The binder covers a mostly helical surface of an actin-like protein N-terminal domain-containing protein from Cyanophyceae, where charged side chains lie among nonpolar ones. Nothing here is measured in a laboratory: all structures are computed, and every effect is judged from those predictions.

The target sequence is MYQLRNSCNFGGNNARQTRVNLKVSLVVPEGVGSYAYCVSATPEPFIDKTASAIAIDLGTSTIIPTVFSIGGSIIHRKVLEIGGCIDLLDSIASDSELIQFLGSGKAGSVETIRQGIESREFKYGTRTFDFRPIYLRHLKPWLADRLRLALKEVEEWRDSAQSFVCWGGGAELPGVAKMLSTQGITAVPEGCWANAIGLQRMSEGRLHRGK

The starting binder, a 94-residue miniprotein, is SLRVYISRPPGASPAVVERAIRRVEAAAEARGRRPRVRPLGDHIEIEIDLPDAEGRLALAQRIARRLARENVVVVFDDADADDDDVGPFWFVAN

This is the structural model for those sequences.
């Protein structure tokens, strides 16, 4: 079997005053926590810190490509004018086969769909309906569109980047890591949690010291 | 099946999408297949039942070339896989 890649682009109170000070002292660019995680990962880092890197954040509401220089400075970052994972959930909720199964003539529940995906069972609530085939049908064009736009946004840096990674909640969606790997992009395990965990630990440390 | 997903980028005329659909339909009919066209999210899905995997890939490549100058977004998928498998191929044209 041949995998073919057409010329697609694809080709990144005083307590109140204390809280304000903590927020200011923790202002870091988005993605810095995830970058730090990626360069420090063991047994092998996801980003080679001796070369530039392109990261794509597949977020709930946004898709954000970022280009990192050697050493992790942001060279380029853009919030794309396209929706994130919520748009995938909305498209599944509006699927005609799903609506016909539900019998209501209305779109399905986005939250019920999200829970079925998160559990990896793809059951719609308490029903026996398996929506995995619907999910996969919607996932593929959704991801292809986002990758095309993200890689086009950073095409100037593609040839110099040594690492291509994806993080955010979308990187953990079933099937996405495999799709990304066919494009030379590594889905970072726990990538959405790595950035949040890093920022939260820094914030919690400052909060505890400030008390 | 070969699945072809067509969407309209911002600023593209709806007529461009309709023309792209007709070209995909004509390509399927040239192979003796009757395509099924339906909406799917922000895309139009065109499904072409063609049992030969190499034939599906060749048809996808031909469609990609025919649409390369059209202002549409085209995604191809070989619908062999069922579970979390992405199938034997997929790619994006223009």
């Amino acid at each position: 079997m041949y995998q073919l890649r057409n010329s697609c682009n694809f080709g990144g109170n005083n307590a109140r005053q204390t809280r304000v000070n903590l927020k200011v002292s923790l202002v870091v660019p988005e993605g810095v926590g995830s970058y730090a995680y990626c360069v420090s990962a063991t047994p092998e880092p996801f980003i080679d810190k001796t070369a530039s890197a392109i990261a794509i954040d597949l977020g709930t509401s946004t898709i954000i490509p970022t280009v990192f220089s050697i050493g992790g400075s942001i060279i380029h970052r853009k919030v794309l004018e396209i929706g994130g994972c919520i748009d995938l959930l909305d498209s599944i909720a509006s699927d005609s086969e799903l609506i016909q199964f539900l019998g209501s003539g209305k779109a399905g529940s986005v939250e019920t769909i999200r829970q079925g995906i998160e559990s990896r069972e793809f059951k719609y609530g308490t029903r026996t309906f398996d929506f995995r085939p619907i999910y996969l049908r919607h996932l593929k064009p959704w991801l292809a569109d986002r990758l095309r736009l993200a890689l086009k946004e950073v095409e100037e840096w593609r040839d110099s980047a040594q690492s291509f990674v994806c993080w955010g909640g979308g990187a953990e969606l079933p099937g996405v890591a495999k799709m990304l790997s066919t494009q030379g992009i590594t889905a970072v395990p726990e990538g959405c949690w790595a950035n949040a965990i890093g920022l939260q630990r820094m914030s919690e440390g400052r909060l505890h010291r400030g008390k | 099946s070969l699945r072809v997903y067509i969407s309209r980028p911002p600023g593209a005329s709806p007529a461009v999408v309709e023309r792209a659909i007709r070209r995909v339909e004509a390509a399927a009919e040239a192979r003796g297949r009757r395509p099924r066209v339906r909406p799917l999210g922000d895309h139009i899905e065109i499904e072409i039942d063609l049992p030969d995997a190499e034939g599906r890939l060749a048809l996808a490549q031909r469609i990609a070339r025919r649409l390369a100058r059209e202002n549409v977004v085209v995604v191809f998928d070989d619908a062999d896989a069922d579970d979390d498998d992405v199938g034997p191929f997929w790619f994006v044209a223009n």

Its strands and an adjoining loop lie against the target's helical stretch from Y135 to L149, reaching toward D95 on one side and K178 and M179 on the other. Each mutant is compared with the reference, the best design so far, and changes always refer to the binder.

The first mutant is R3W/Y5T/R38Y/V92I. R3 and R38 lie near the target's R137, with R38 also bonding to D95 and S96; Y5 rests on the target's R137 and P141, and V92 on its A144. What follows for predicted binding is a large impairment. No reliable pose emerges, and although losing the Y5 ring or the R38 salt bridge could matter, neither is tested alone.

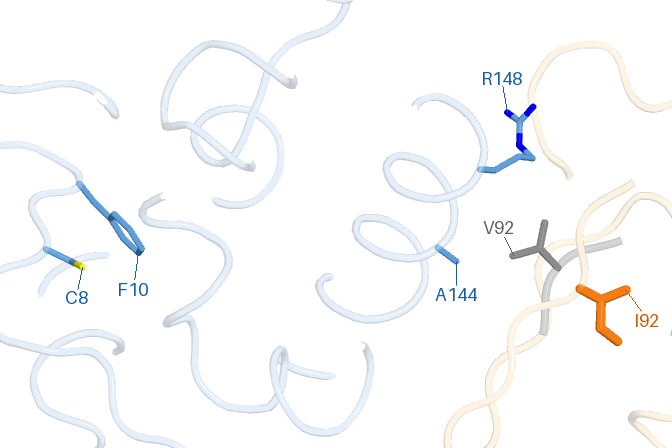
V92I near the target's A144 and R148, with the old side chain gray, the new one orange and target residues blue. The close-ups each come from a single predicted structure, whose polar contacts are dashed; the description keeps to bonds found in a majority of the models.

In L40Q/V75Y/V86T/V92Y, the original L40 contacts the target's R137 and H138, V75 and V92 its A144, and V86 its K140, K178 and M179. The complex is likely much looser than with the reference. Its arrangement is uncertain, but two tyrosines may crowd a surface that accommodates valines.

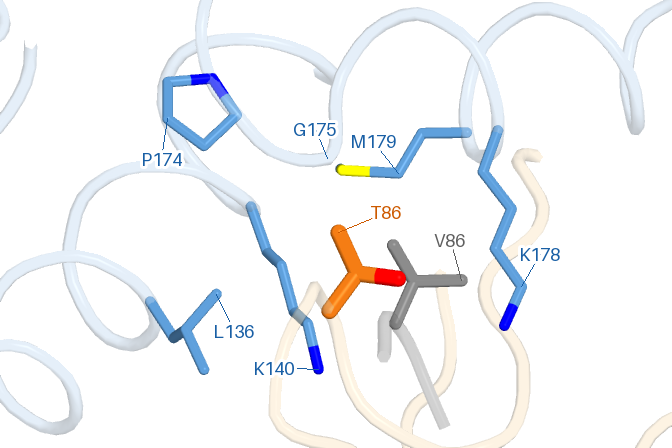
V86T among the target's K140, K178 and M179.

L40D/L57M/A64V/D77F replaces the same leucine, two helix residues without lasting target contact, and D77, which forms a salt bridge with the target's K140. This mutant is predicted to bind far worse. It cannot be placed with confidence; phenylalanine's inability to pair with lysine is one possible cause.

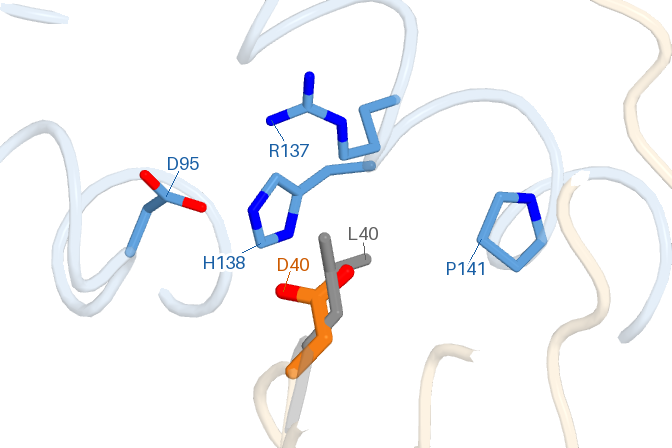
L40D, overlaid on the earlier pose, near the target's D95, R137 and H138.

L40R/W90F alters both L40 and the tryptophan covering the target's A144, M179 and Q183. For modelled binding, the pair is strongly detrimental. Again the pose is unresolved. Arginine might repel the target's R137, or the smaller ring might cover too little nonpolar surface.

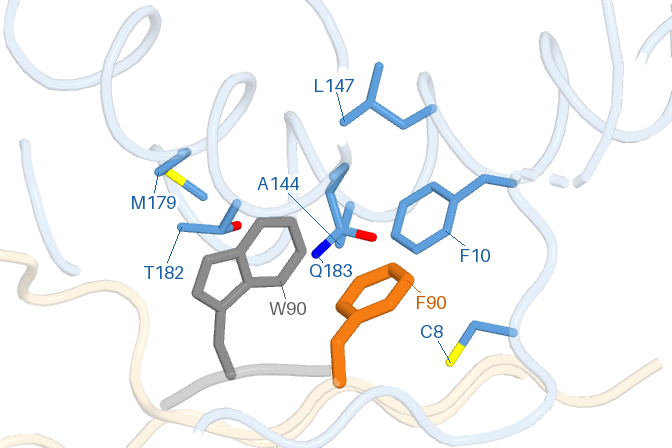
W90F, overlaid on the earlier pose, near the target's A144, M179 and Q183.

Q61K/F91Y changes two residues that have no persistent contact with the target. The predicted affinity stays about where it was. Neither replacement engages the target, which probably explains the indifference.

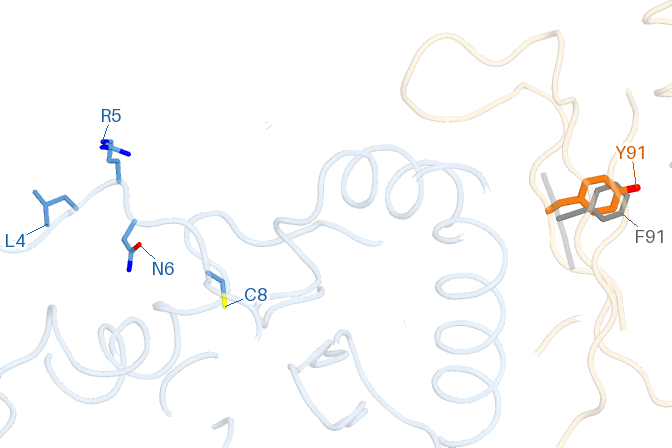
F91Y with the target's L4, R5, N6 and C8.

L40F/E45G changes the leucine together with E45, which lies against the target's R137 and pairs with its charge. The predicted consequence is impaired binding. The binder shifts, F40 touches R137 but not H138, and G45 offers no steady contact. The lost salt bridge is a plausible cause, though the bulkier ring may contribute.

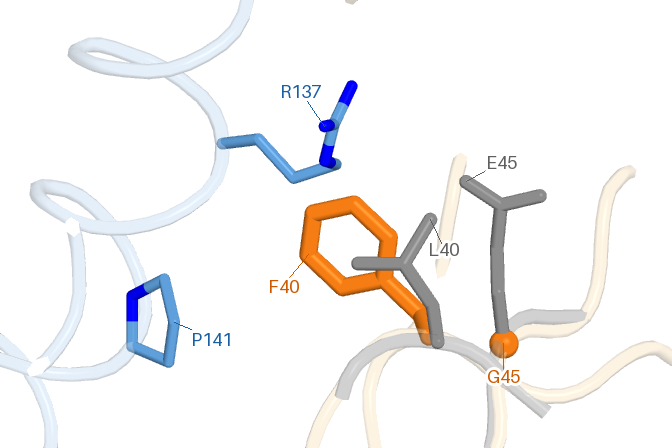
L40F/E45G beside the target's R137 and P141, with the old binder overlaid on the new pose.

L40A/V73A trims the leucine and the valine that meets the target's R148. The resulting complex is likely looser than the reference complex. A40 still reaches R137 and A73 still reaches R148, but the contact with H138 disappears, suggesting that alanines fill this interface less well.

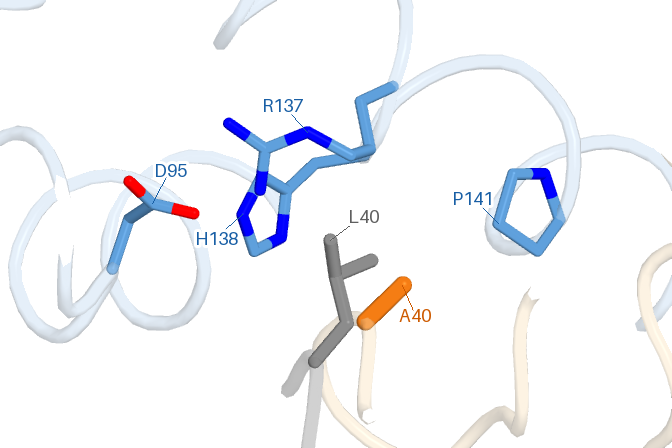
L40A near the target's R137 and H138.

Y5Q/V92I replaces the ring lying on the target's R137 and P141 and enlarges the valine on its A144. This mutant is expected to bind worse. No dependable pose is found, and since the first mutant also loses Y5 and carries V92I, both remain suspects.

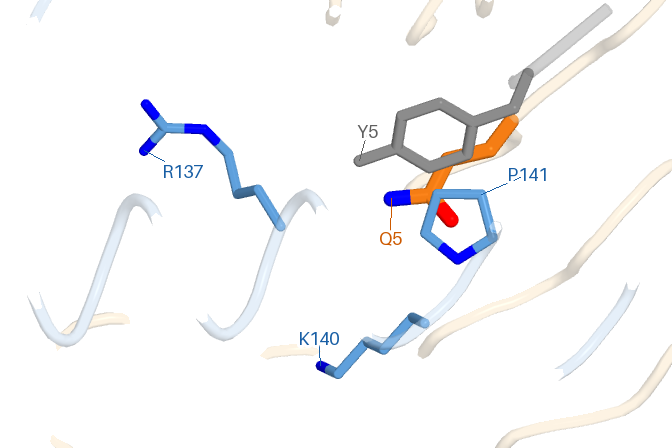
Y5Q beside the target's R137, K140 and P141.

In A64R/D84F, the original alanine makes no regular target contact, while the loop aspartate only grazes the target's R132 and L136. For predicted binding, the combination is beneficial, and it becomes the reference. F84 settles against the target's F122, Y135, L136, P174 and G175, whereas R64 stays out of contact. Covering this largely nonpolar patch with a ring is the likelier explanation, although D84F is not isolated.

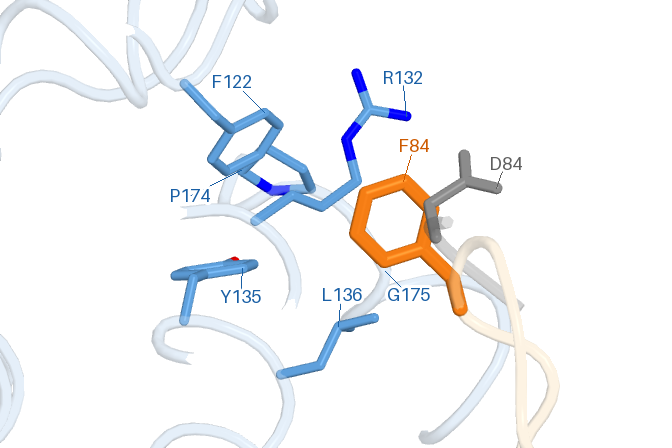
D84F among the target's F122, Y135, L136, P174 and G175.

F91Y is next made alone, at a position still without stable target contact. The computed affinity is essentially unchanged. Y91 now leans on the target's R148, apparently to little advantage.

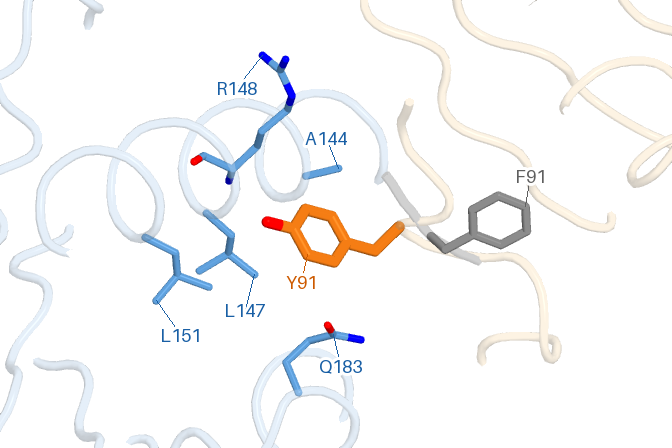
F91Y near the target's A144, L147 and R148.

D42K reverses the charge of a loop residue that does not regularly meet the target. No net effect on binding is predicted. K42 merely brushes the target's D87, perhaps too fleetingly for their opposite charges to help.

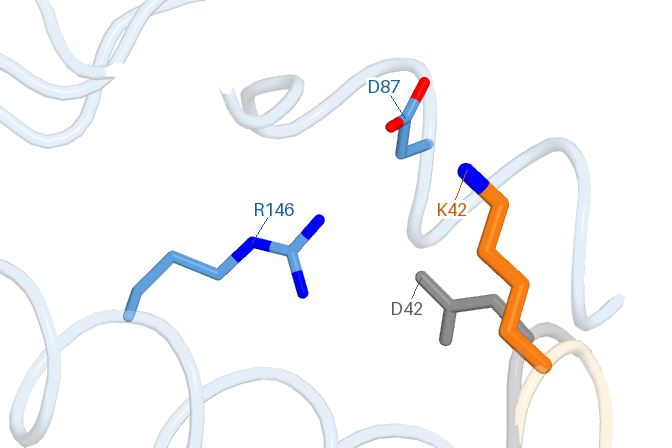
D42K with the target's D87 and R146.

R38Q neutralizes an arginine that, in this reference, sits near the like charge of the target's R137. The complex is likely no different in strength. Q38 makes only glancing contact with R137, so any repulsion relieved seems unimportant.

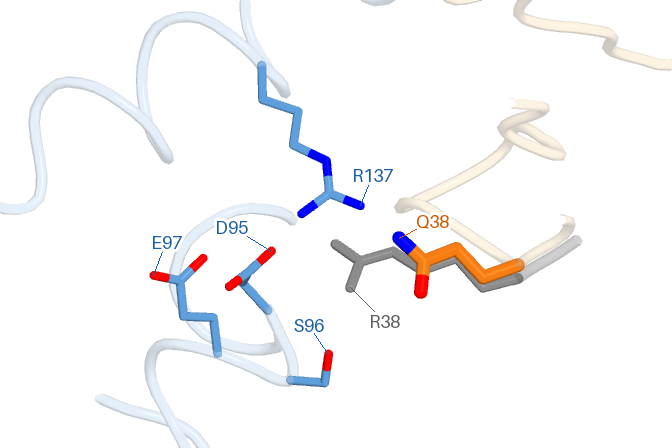
R38Q near the target's D95, S96 and R137.

W90P removes the large ring now resting on the target's A144 and M179. The mutant is predicted to bind about as well. P90 leaves the interface, but the binder's F91 takes up contact with the target's L143 and M179, and its E47 pairs with the target's R137. These substitutes may offset the loss.

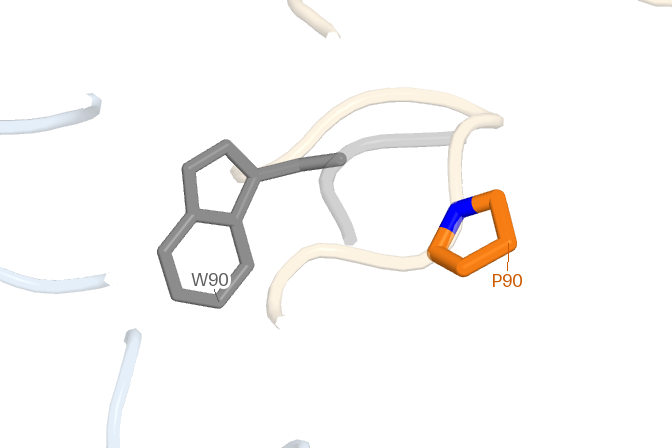
W90P, with the old binder overlaid on the new pose and no target residue near enough to draw.

In S7G/D77Q/A81R/V92I, D77 is the salt-bridge partner of the target's K140, S7 and V92 skim its D145 and R148 respectively, and A81 has no lasting contact. The set is highly detrimental to modelled binding. Q77 still touches K140 but without charge pairing, R81 approaches that same lysine, and G7 loses contact. The binder's E45 also loses its bridge to the target's R137. These electrostatic losses plausibly outweigh the new packing of I92 on the target's A144 and R148.

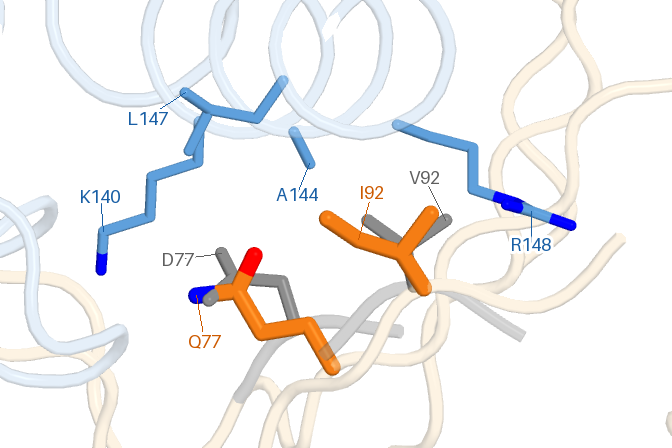
V92I and D77Q with the target's K140, A144 and R148.

Y5H/D83M changes the tyrosine on the target's P141 and an aspartate at the edge of its R132. The predicted affinity falls. H5 keeps P141 and M83 gains the target's R132, Y135 and L136, but the binder's F84 loses F122 and Y135, and its H43 no longer hydrogen-bonds to the target's D145. Methionine may be competing with F84 for one patch, although the histidine could also be responsible.

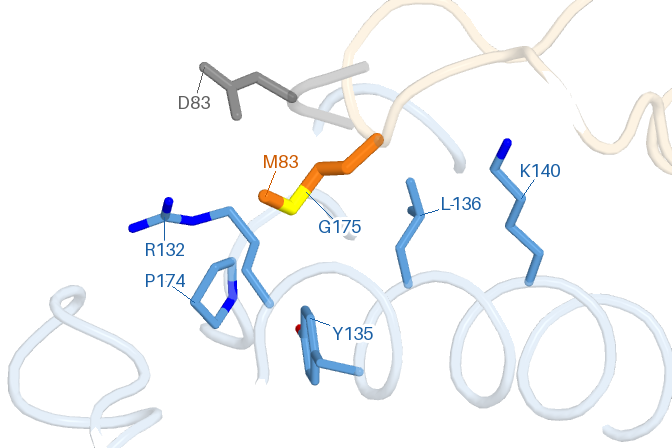
D83M near the target's R132, Y135 and L136.

L40T/V73F replaces the leucine on the target's R137 and H138 and the valine on its R148. Enhanced binding is predicted, and this mutant becomes the reference. T40 retains H138 and hydrogen-bonds to R137, while F73 spans R148 and the target's L149. The binder's Y5 and R38 also gain contacts with R137. A compact hydroxyl side chain may suit the polar site and a ring may extend the packing, but their shares cannot be separated.

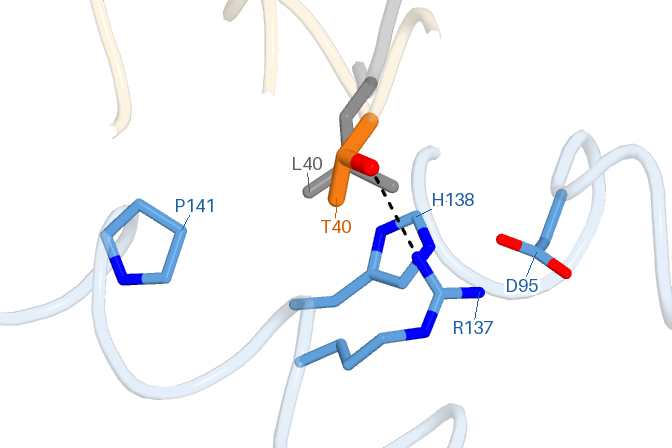
L40T near the target's D95, R137 and H138.

D42K is then made in this background, where D42 still lacks steady target contact. The complex is likely tighter than with the reference, and the change is kept. K42 has no consistent partner either, so contacts do not explain why a previously neutral change now helps.

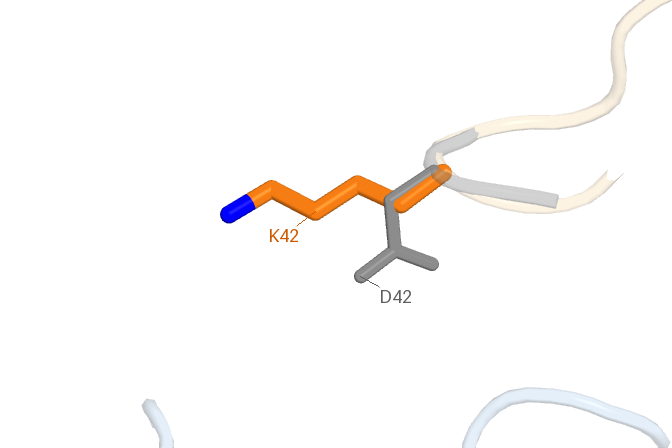
D42K, with no target residue near enough to draw.

V16A/A30R/L50A/F91Y changes three residues without regular target contact, along with F91, which by now lies on the target's A144, L147, R148 and Q183. The mutant is predicted to bind better and becomes the reference. None of the new side chains holds a contact. Elsewhere, the binder's K42 pairs with the target's D87, and its E45 lies against R137 while nearing the like-charged D95; its D83 loses a bridge to the target's R132. The gain may therefore be indirect and cannot be assigned to one change.

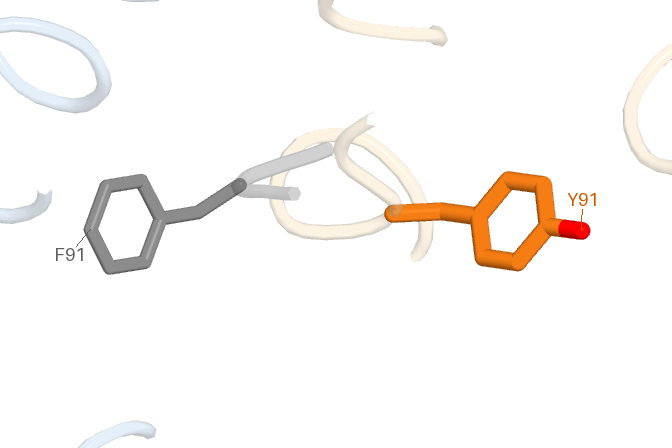
F91Y, with the old binder overlaid on the new pose and no target residue near enough to draw.

The best design overall carries V16A/A30R/L40T/D42K/L50A/A64R/V73F/D84F/F91Y. It has a confidently modelled interface and is predicted to bind far better than the starting binder.

Its sequence is SLRVYISRPPGASPAAVERAIRRVEAAAERRGRRPRVRPTGKHIEIEIDAPDAEGRLALAQRIRRRLARENVFVVFDDADADDFDVGPFWYVAN

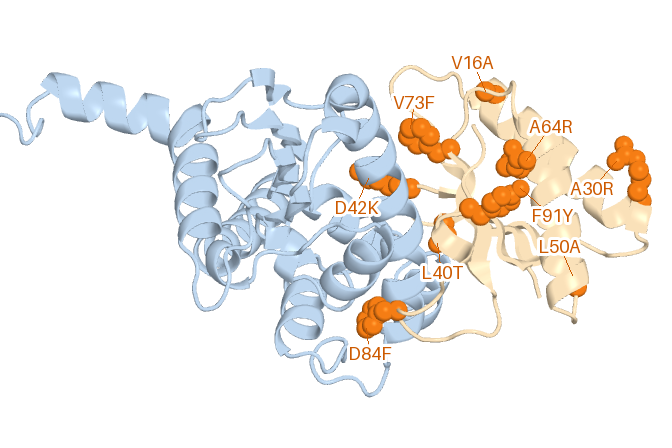
The final complex, with the target pale blue, the binder pale orange and side chains that differ from the start as orange spheres.

For this target, the predictions favor aromatic side chains on nonpolar patches, bordered by complementary charges. Binder F84 covers the target's Y135, L136, P174 and G175, F73 covers its R148 and L149, and Y5 lies on its R137 and P141. W90 occupies the surface around the target's A144 and M179, though the neighboring ring appears able to stand in. Acidic residues are favored at binder positions 45 and 77, opposite the target's R137 and K140, and D85 pairs similarly with its K178. In the final model, the small polar T40 hydrogen-bonds to the target's D95 and S96 backbone, while K42 meets its D87, although the benefit of lysine depends on the background.

The predictions argue against removing the charges at binder positions 45 and 77, replacing Y5, trimming both 40 and 73 to alanine, or crowding F84 with another large nonpolar residue. They also disfavor mutants with a charged residue at 40 or tyrosines at 75 and 92. Each of these cautions rests on combined changes and is correspondingly tentative.